Designing a minibinder against a bacterial sorting domain protein

The target was a bacterial secretion system C-terminal sorting domain-containing protein.

Target sequence: MKNLFCLFLVVLISNTSFSQEKTEKDITEEDNTNDLFKFYPNPAENELFILGKNKIKSIEIIDVLGKTVATHLIDKSIIKIDVSQLKSGVYLLQVTNENDTLETKRLVIK

Starting minibinder sequence: SPMDAREIRRALAHLERVAREEKDPKTKGFIYIVVADLREMVRQGAPAAEIIELHRQLLELAAQ

Computed backbone of the complex, before any changes:
């Protein structure tokens, strides 16, 4: 009956995966008339996902003193950014698309 | 076209399987966000090529 013990452990692991209900409801987007991109999550902790309406050319993160603390040059609509080195606080997330249209949204790092 | 519609349906079904199997809650949540946007693009008649390219980019990100 040793197989029954192994099956019991598998069930426990499966329950752990099921209990990770997802769909983070933390999608926060500031209202603006252009809505050139979405980002997730906000607040962010270690990583940030960005989805552009068009291809993204550049991404800048700017602190409260106006200092650019991160810059990413890309040629994609979807990107994951490591923000684990940023201190907790409020930042500006500035995205420029392939058409040179720029949009800025408030980013919170927790 | 009927060929484009089948290709789009396969892409969306694939992403839903990827999302269900994804263990990281943040990546999983983002996949569902993109899927919702892709479904809206389909309803609005966006070109199939744009939908398939976003499908490819999302898979690339999920593989990281």
């Amino acid at each position: 009956m040793k197989n029954l013990f192994c099956l019991f452990l598998v069930v426990l692991i499966s329950n752990t995966s099921f209990s990770q209900e997802k769909t983070e409801k933390d999608i926060t987007e500031e209202d603006n008339t252009n809505d050139l991109f979405k980002f997730y999550p906000n607040p962010a902790e270690n990583e940030l996902f960005i989805l552009g309406k068009n291809k993204i050319k550049s991404i800048e993160i700017i602190d409260v003193l106006g200092k650019t603390v991160a810059t990413h040059l890309i040629d994609k609509s979807i990107i994951k950014i490591d923000v684990s080195q940023l201190k907790s606080g409020v930042y500006l997330l500035q995205v420029t698309n392939e058409n040179d249209t720029l949009e800025t949204k408030r980013l919170v790092i927790k | 076209s009927p060929m484009d519609a089948r290709e789009i349906r396969r892409a969306l079904a694939h992403l839903e399987r990827v999302a269900r199997e994804e263990k990281d809650p943040k990546t999983k949540g983002f996949i569902y966000i993109v899927v919702a946007d892709l479904r809206e693009m389909v309803r609005q008649g966006a070109p199939a090529a744009e939908i398939i390219e976003l499908h490819r980019q999302l898979l690339e990100l999920a593989a990281q």

All structures and outcomes described here were predicted by computation, and none was measured in an experiment.

The first variant changed K to P at position 26, near the start of the binder's second helix. The lysine had only grazed the target's Y40, E45, E47 and F49. The result was a large predicted gain over the starting design, and this variant became the incumbent, the best design so far and the base for further changes. P26 kept faint contact with the target's Y40 and F49, which did little to explain the gain. Proline often suits the first turn of a helix, so it may have steadied the backbone beside the interface.

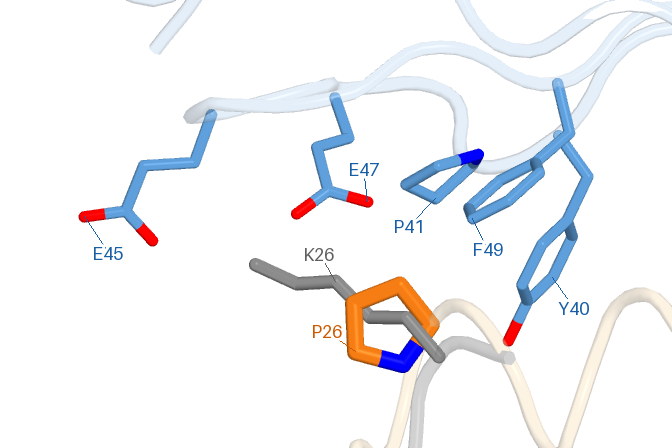
K to P at position 26, with the old side chain gray, the new one orange, and target residues Y40, P41, E45, E47 and F49 blue. The close-ups each come from a single predicted structure, whose polar contacts are dashed; the text goes by what most predictions agree on, which may be fewer bonds.

Further along the second helix came F to D at position 30. The phenylalanine had rested against the target's strand residues Y40, F49, I50, L51 and I78. This variant underperformed the incumbent in silico by a wide margin. It could not be placed reliably on the target, so its contacts were unknown. A short, charged side chain was probably a poor substitute for a ring on so hydrophobic a patch.

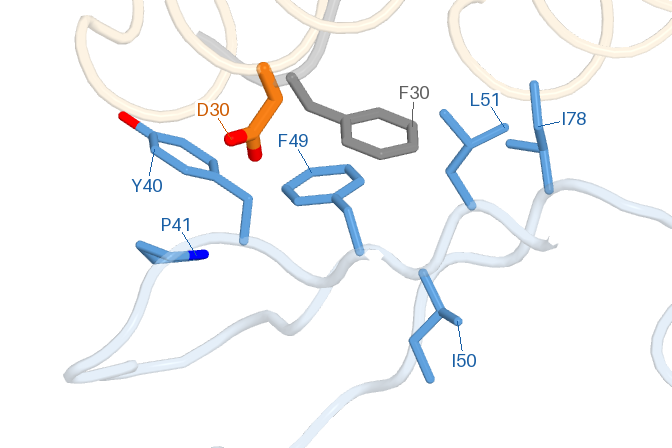
F to D at position 30, overlaid on the incumbent's pose, with target Y40, F49, I50, L51 and I78.

Another variant changed I to L at position 33, where the second helix leaned on the target's Y40. The predicted outcome was essentially unchanged, and the incumbent kept I33. Leucine lay against Y40 as well, suggesting that either hydrophobic shape could cover the tyrosine.

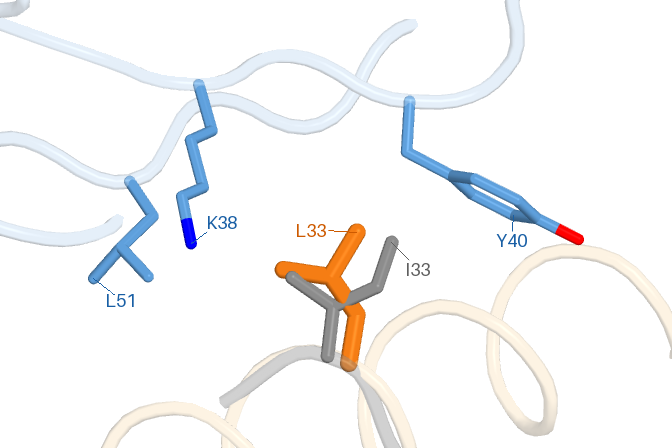
I to L at position 33, beside target K38, Y40 and L51.

The change of F to Q at position 30 replaced the ring seated among the target's Y40, F49, I50, L51 and I78. A large predicted loss followed, and no dependable binding arrangement emerged. Glutamine is neutral and longer than aspartate, so negative charge alone seemed unlikely to account for the earlier loss at this position.

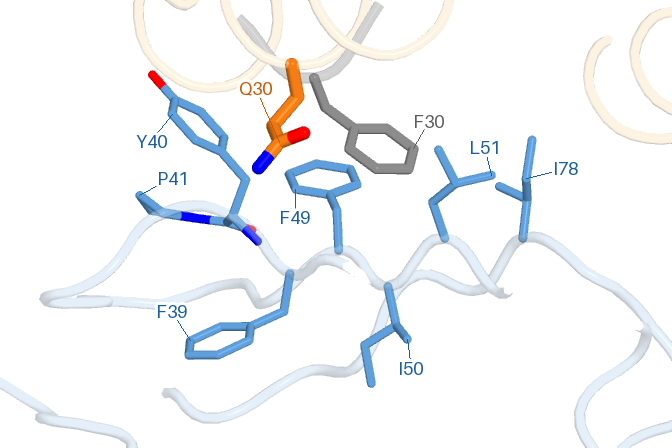
F to Q at position 30, overlaid on the incumbent's pose, with target residues including F39, Y40, F49 and I78.

Next came F to R at position 30, again in place of the ring contacting the target's Y40, F49, I50, L51 and I78. In silico, the variant greatly underperformed the incumbent. Its position on the target was uncertain. Arginine has length and a flat end group, but these apparently could not stand in for a nonpolar ring.

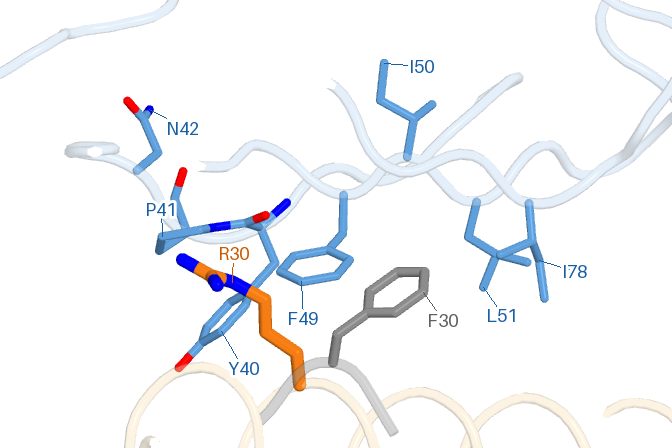
F to R at position 30, overlaid on the incumbent's pose, with target residues including Y40, N42, F49 and I78.

The neighboring change, G to L at position 29, added a side chain where the second helix had just brushed the target's Y40. It brought a predicted loss, so glycine stayed. L29 found no consistent partner on the target, and the binder's F30 lost contact with the target's I50. The added bulk may have disturbed the seating of the ring while offering nothing in return.

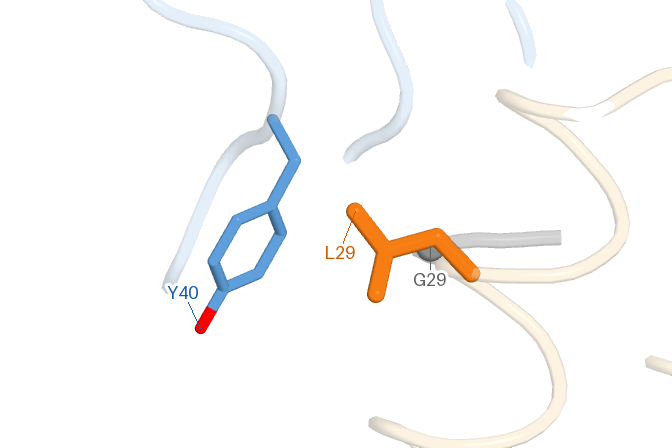
G to L at position 29, beside target Y40.

Also in the second helix, V to E at position 34 replaced a side chain that touched the target's I78. The predicted loss was large. The binder shifted, and E34 lay against the target's Y40 instead. Binder D24 gained a salt bridge to target K80, binder P26 met target E47, and binder R56 hydrogen bonded to target S77. Meanwhile, the binder's F30, I33 and D37 lost their respective contacts with the target's I50, Y40 and L51. A charge beside the hydrophobic patch probably forced a rearrangement that the new contacts could not repay.

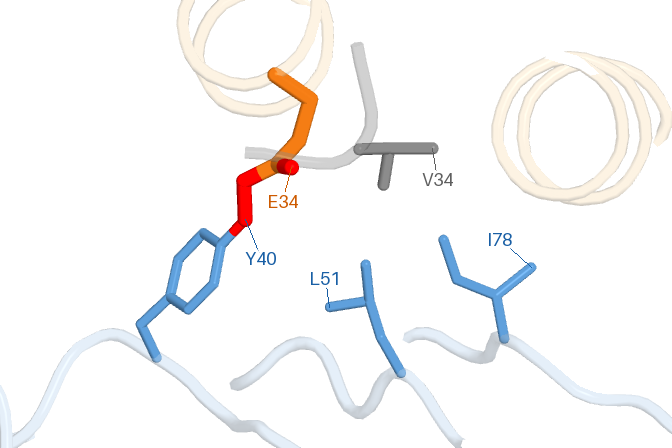
V to E at position 34, with target Y40, L51 and I78.

In the third helix, L to E at position 61 altered a residue nestled against the target's F49, I78, I79 and K80. This variant underperformed in silico. E61 still touched the target's I78 and I79, hydrogen bonded to its K80 backbone and formed a salt bridge with its K76, but no longer reached F49. The binder's E60 lost its own bridge to K76, while binder P26 and T27 picked up target P41 and F49, respectively. The change seemed to swap one salt bridge for another at the cost of leucine's hydrophobic cover.

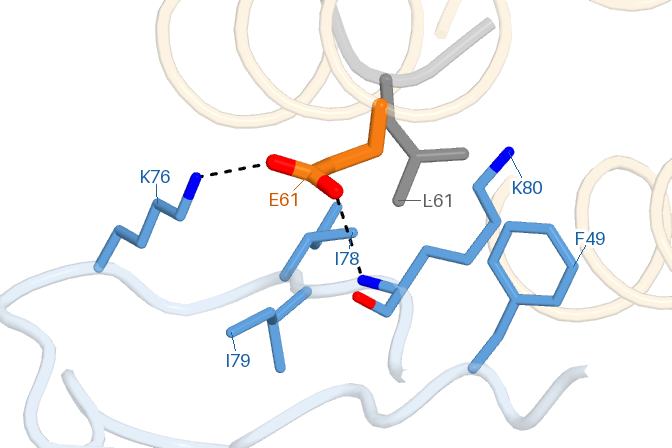
L to E at position 61, with target F49, K76, I78, I79 and K80.

Two turns earlier in that helix came L to F at position 54, where leucine had pressed on the target's I78. The outcome was a predicted loss. F54 contacted the target's loop residue S77 instead, which suggested that the larger ring did not fit the space beside I78.

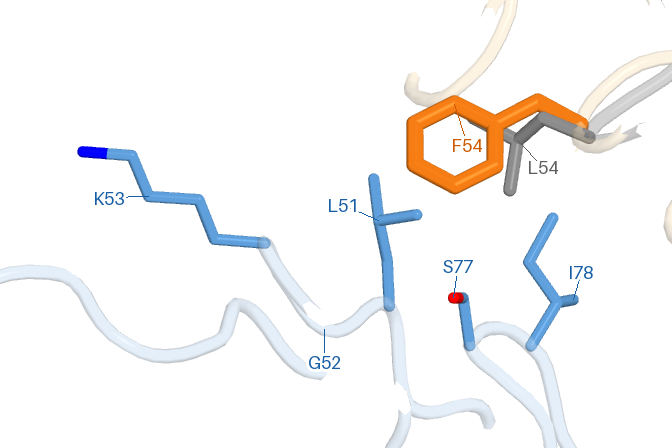
L to F at position 54, with target L51, G52, K53, S77 and I78.

The change of F to L at position 30 put an aliphatic side chain where the ring had met the target's Y40, F49, I50, L51 and I78. It produced a large predicted loss. The modelled complex had no trustworthy arrangement. Hydrophobicity alone appeared insufficient, perhaps because leucine lacks the breadth and flatness of phenylalanine.

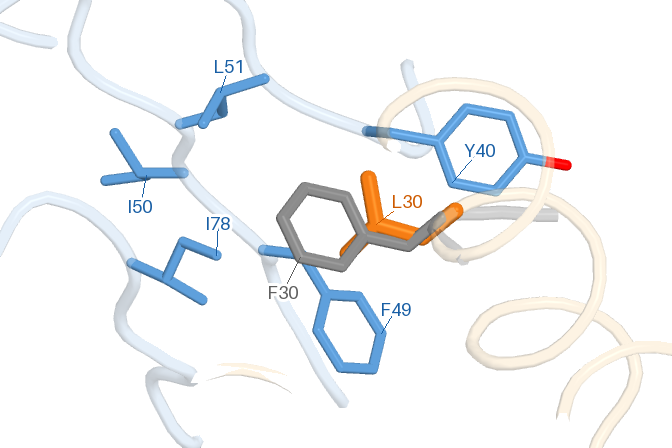
F to L at position 30, overlaid on the incumbent's pose, with target Y40, F49, I50, L51 and I78.

In the loop before the second helix, D to T at position 24 removed a negative charge lying near the target's similarly charged E47. The variant underperformed the incumbent in silico. T24 made only glancing contact with E47. Relieving repulsion would ordinarily help, so the contacts did not explain the result. Aspartate often caps the start of a helix, and that role may have mattered more.

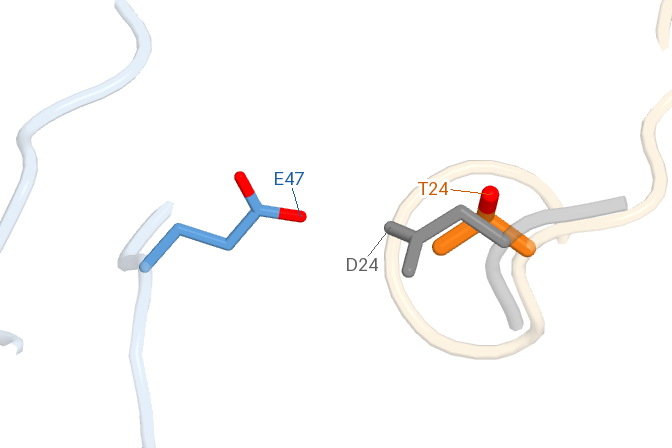
D to T at position 24, beside target E47.

Near the end of the third helix, A to S at position 63 altered a residue with no lasting target contact. The prediction was about level with the incumbent, and the change was not kept. Serine also stayed clear of the target, presumably leaving the interface undisturbed.

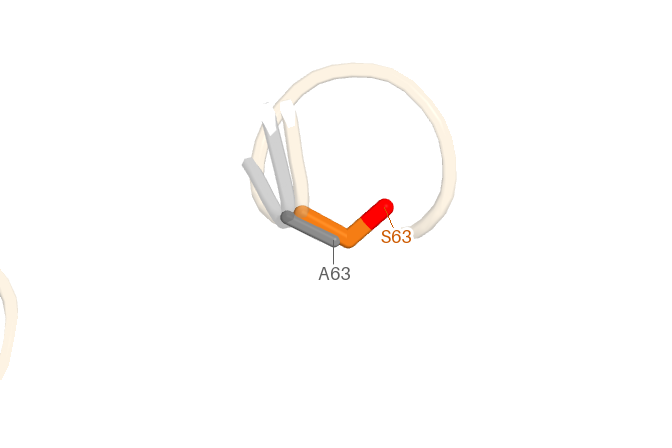
A to S at position 63, with no target residue near enough to draw.

In the first helix, A to L at position 11 enlarged another residue that did not engage the target. This was roughly neutral in silico, and alanine was retained. L11 likewise found no partner, so its extra hydrophobic surface probably had nothing on the target to cover.

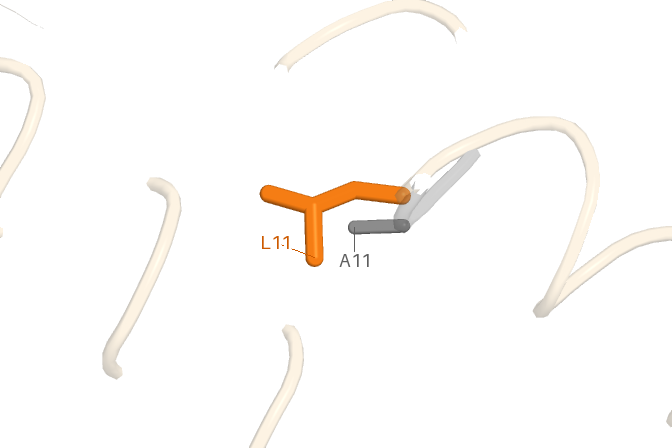
A to L at position 11, with no target residue close enough to appear.

Back in the second helix, D to N at position 37 neutralized a residue that formed a salt bridge with the target's K38 and rested on its L51. The variant outperformed the incumbent in silico and took its place, carrying both P26 and N37 forward. N37 kept the L51 contact without the salt bridge. A neutral amide is generally easier to shield from water than a carboxylate, and beside a leucine that saving may have outweighed the lost charge pair.

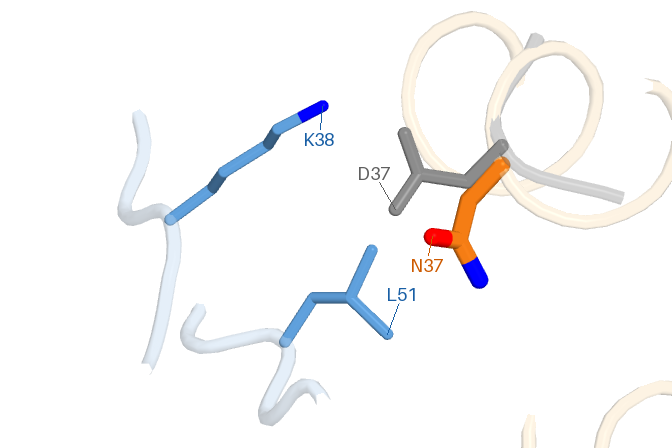
D to N at position 37, with target K38 and L51.

On this new incumbent, F to Y at position 30 added a hydroxyl to the ring contacting the target's Y40, F49, I50, L51 and I78. The result was a large predicted loss. Y30 preserved all those contacts and added a hydrogen bond to the target's I50 backbone, so the contacts offered no explanation. Possibly burying the hydroxyl in a tight site cost more than the bond returned.

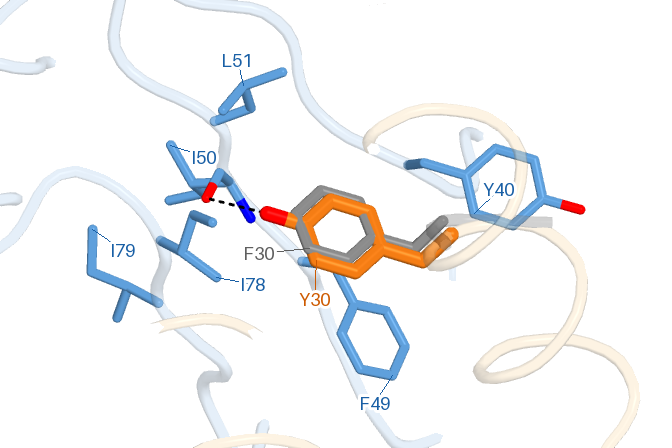
F to Y at position 30, with target Y40, F49, I50, L51, I78 and I79.

With F to I at position 30, a branched side chain replaced the ring lying on the target's Y40, F49, I50, L51 and I78. This variant underperformed heavily in silico, and its placement on the target remained unresolved. As with leucine, a smaller hydrophobic residue probably could not fill the site.

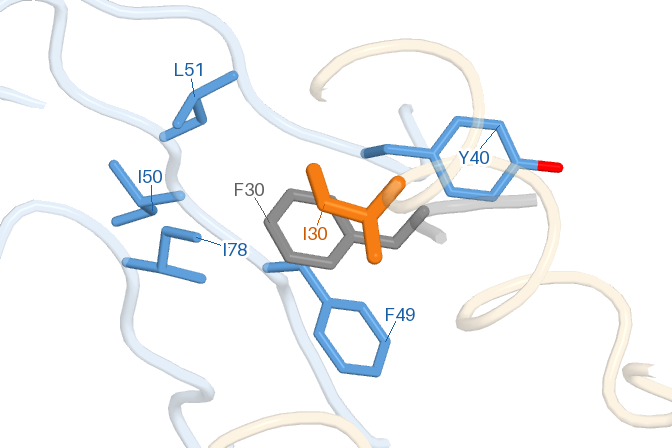
F to I at position 30, overlaid on the incumbent's pose, with target Y40, F49, I50, L51 and I78.

In the third helix, L to S at position 58 changed a residue that, in the incumbent, sat against the target's I78. A predicted loss resulted. S58 scarcely reached I78, and the small polar side chain likely left that hydrophobic residue less well covered.

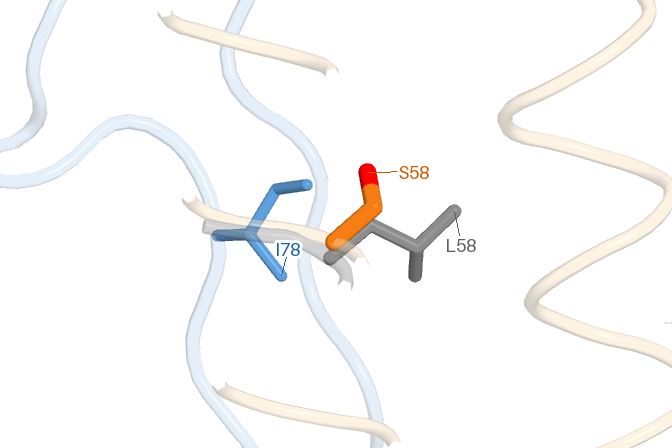
L to S at position 58, beside target I78.

The change of V to A at position 34 shortened a second-helix side chain in contact with the target's I78. The variant underperformed the incumbent in silico by a large margin. A34 only skimmed the target's L51, and the binder's L61 lost its contacts with the target's I78, I79 and K80. Together with the glutamate variant, this suggested that valine's nonpolar bulk helped seat both helices on the target.

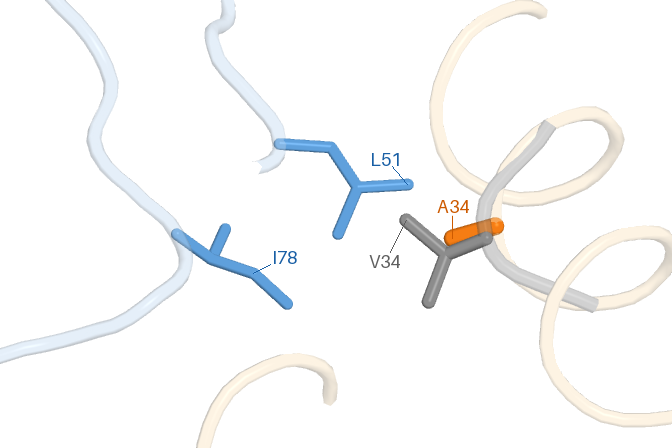
V to A at position 34, with target L51 and I78.

Further along the second helix, M to R at position 41 replaced a residue that had no stable contact with the target. This gave a predicted gain, and the variant became the incumbent. R41 hydrogen bonded to the backbone of the target's loop residues G52 and K53, although the binder's V34 no longer pressed on the target's I78. Arginine's long reach and hydrogen bond donors probably supplied an extra anchor at the edge of the site.

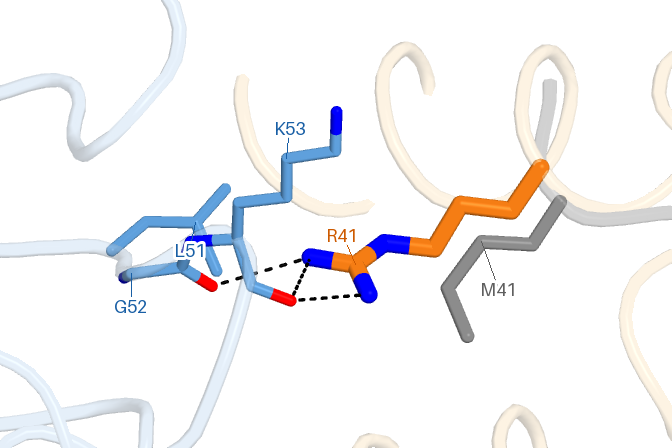
M to R at position 41, with target L51, G52 and K53.

That incumbent was the best design overall. It combined K to P at position 26, D to N at position 37 and M to R at position 41. It far outperformed the starting design in silico, and its interface was predicted with confidence.

Final minibinder sequence: SPMDAREIRRALAHLERVAREEKDPPTKGFIYIVVANLRERVRQGAPAAEIIELHRQLLELAAQ

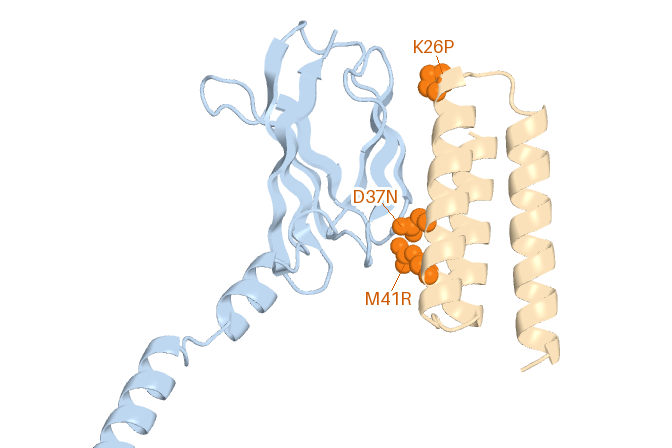
The whole final complex, with the target pale blue, the binder pale orange, and side chains that differ from the start as orange spheres.

Above all, the predictions favored phenylalanine at binder position 30, set against the target's Y40, F49, I50, L51 and I78. Every replacement tried, even tyrosine, brought a large predicted loss. Around that ring they favored moderately sized hydrophobic side chains on the binder: isoleucine or leucine at 33 against the target's Y40, and leucines at 54, 58 and 61 around the target's I78. Valine was preferred at 34, perhaps as a support, since its direct contact was absent from the final complex.

At the rim, the predictions favored the binder's proline at 26, neutral asparagine at 37 beside target L51, and arginine at 41 reaching the backbone of target G52 and K53. Aspartate was preferred to threonine at 24 despite the nearby like charge. The final binder also kept hydrogen bonds from Q57 to the backbone of target S77 and I78, and a salt bridge from E60 to target K76, though neither position was varied.

The changes to avoid, by these predictions, were replacing the binder's F30, placing negative charge at 34 or 61, shrinking 34 or 58, and adding bulk at 29 or 54. New polar contacts were favored at the edge of the site, with the hydrophobic side chains at its center left in place.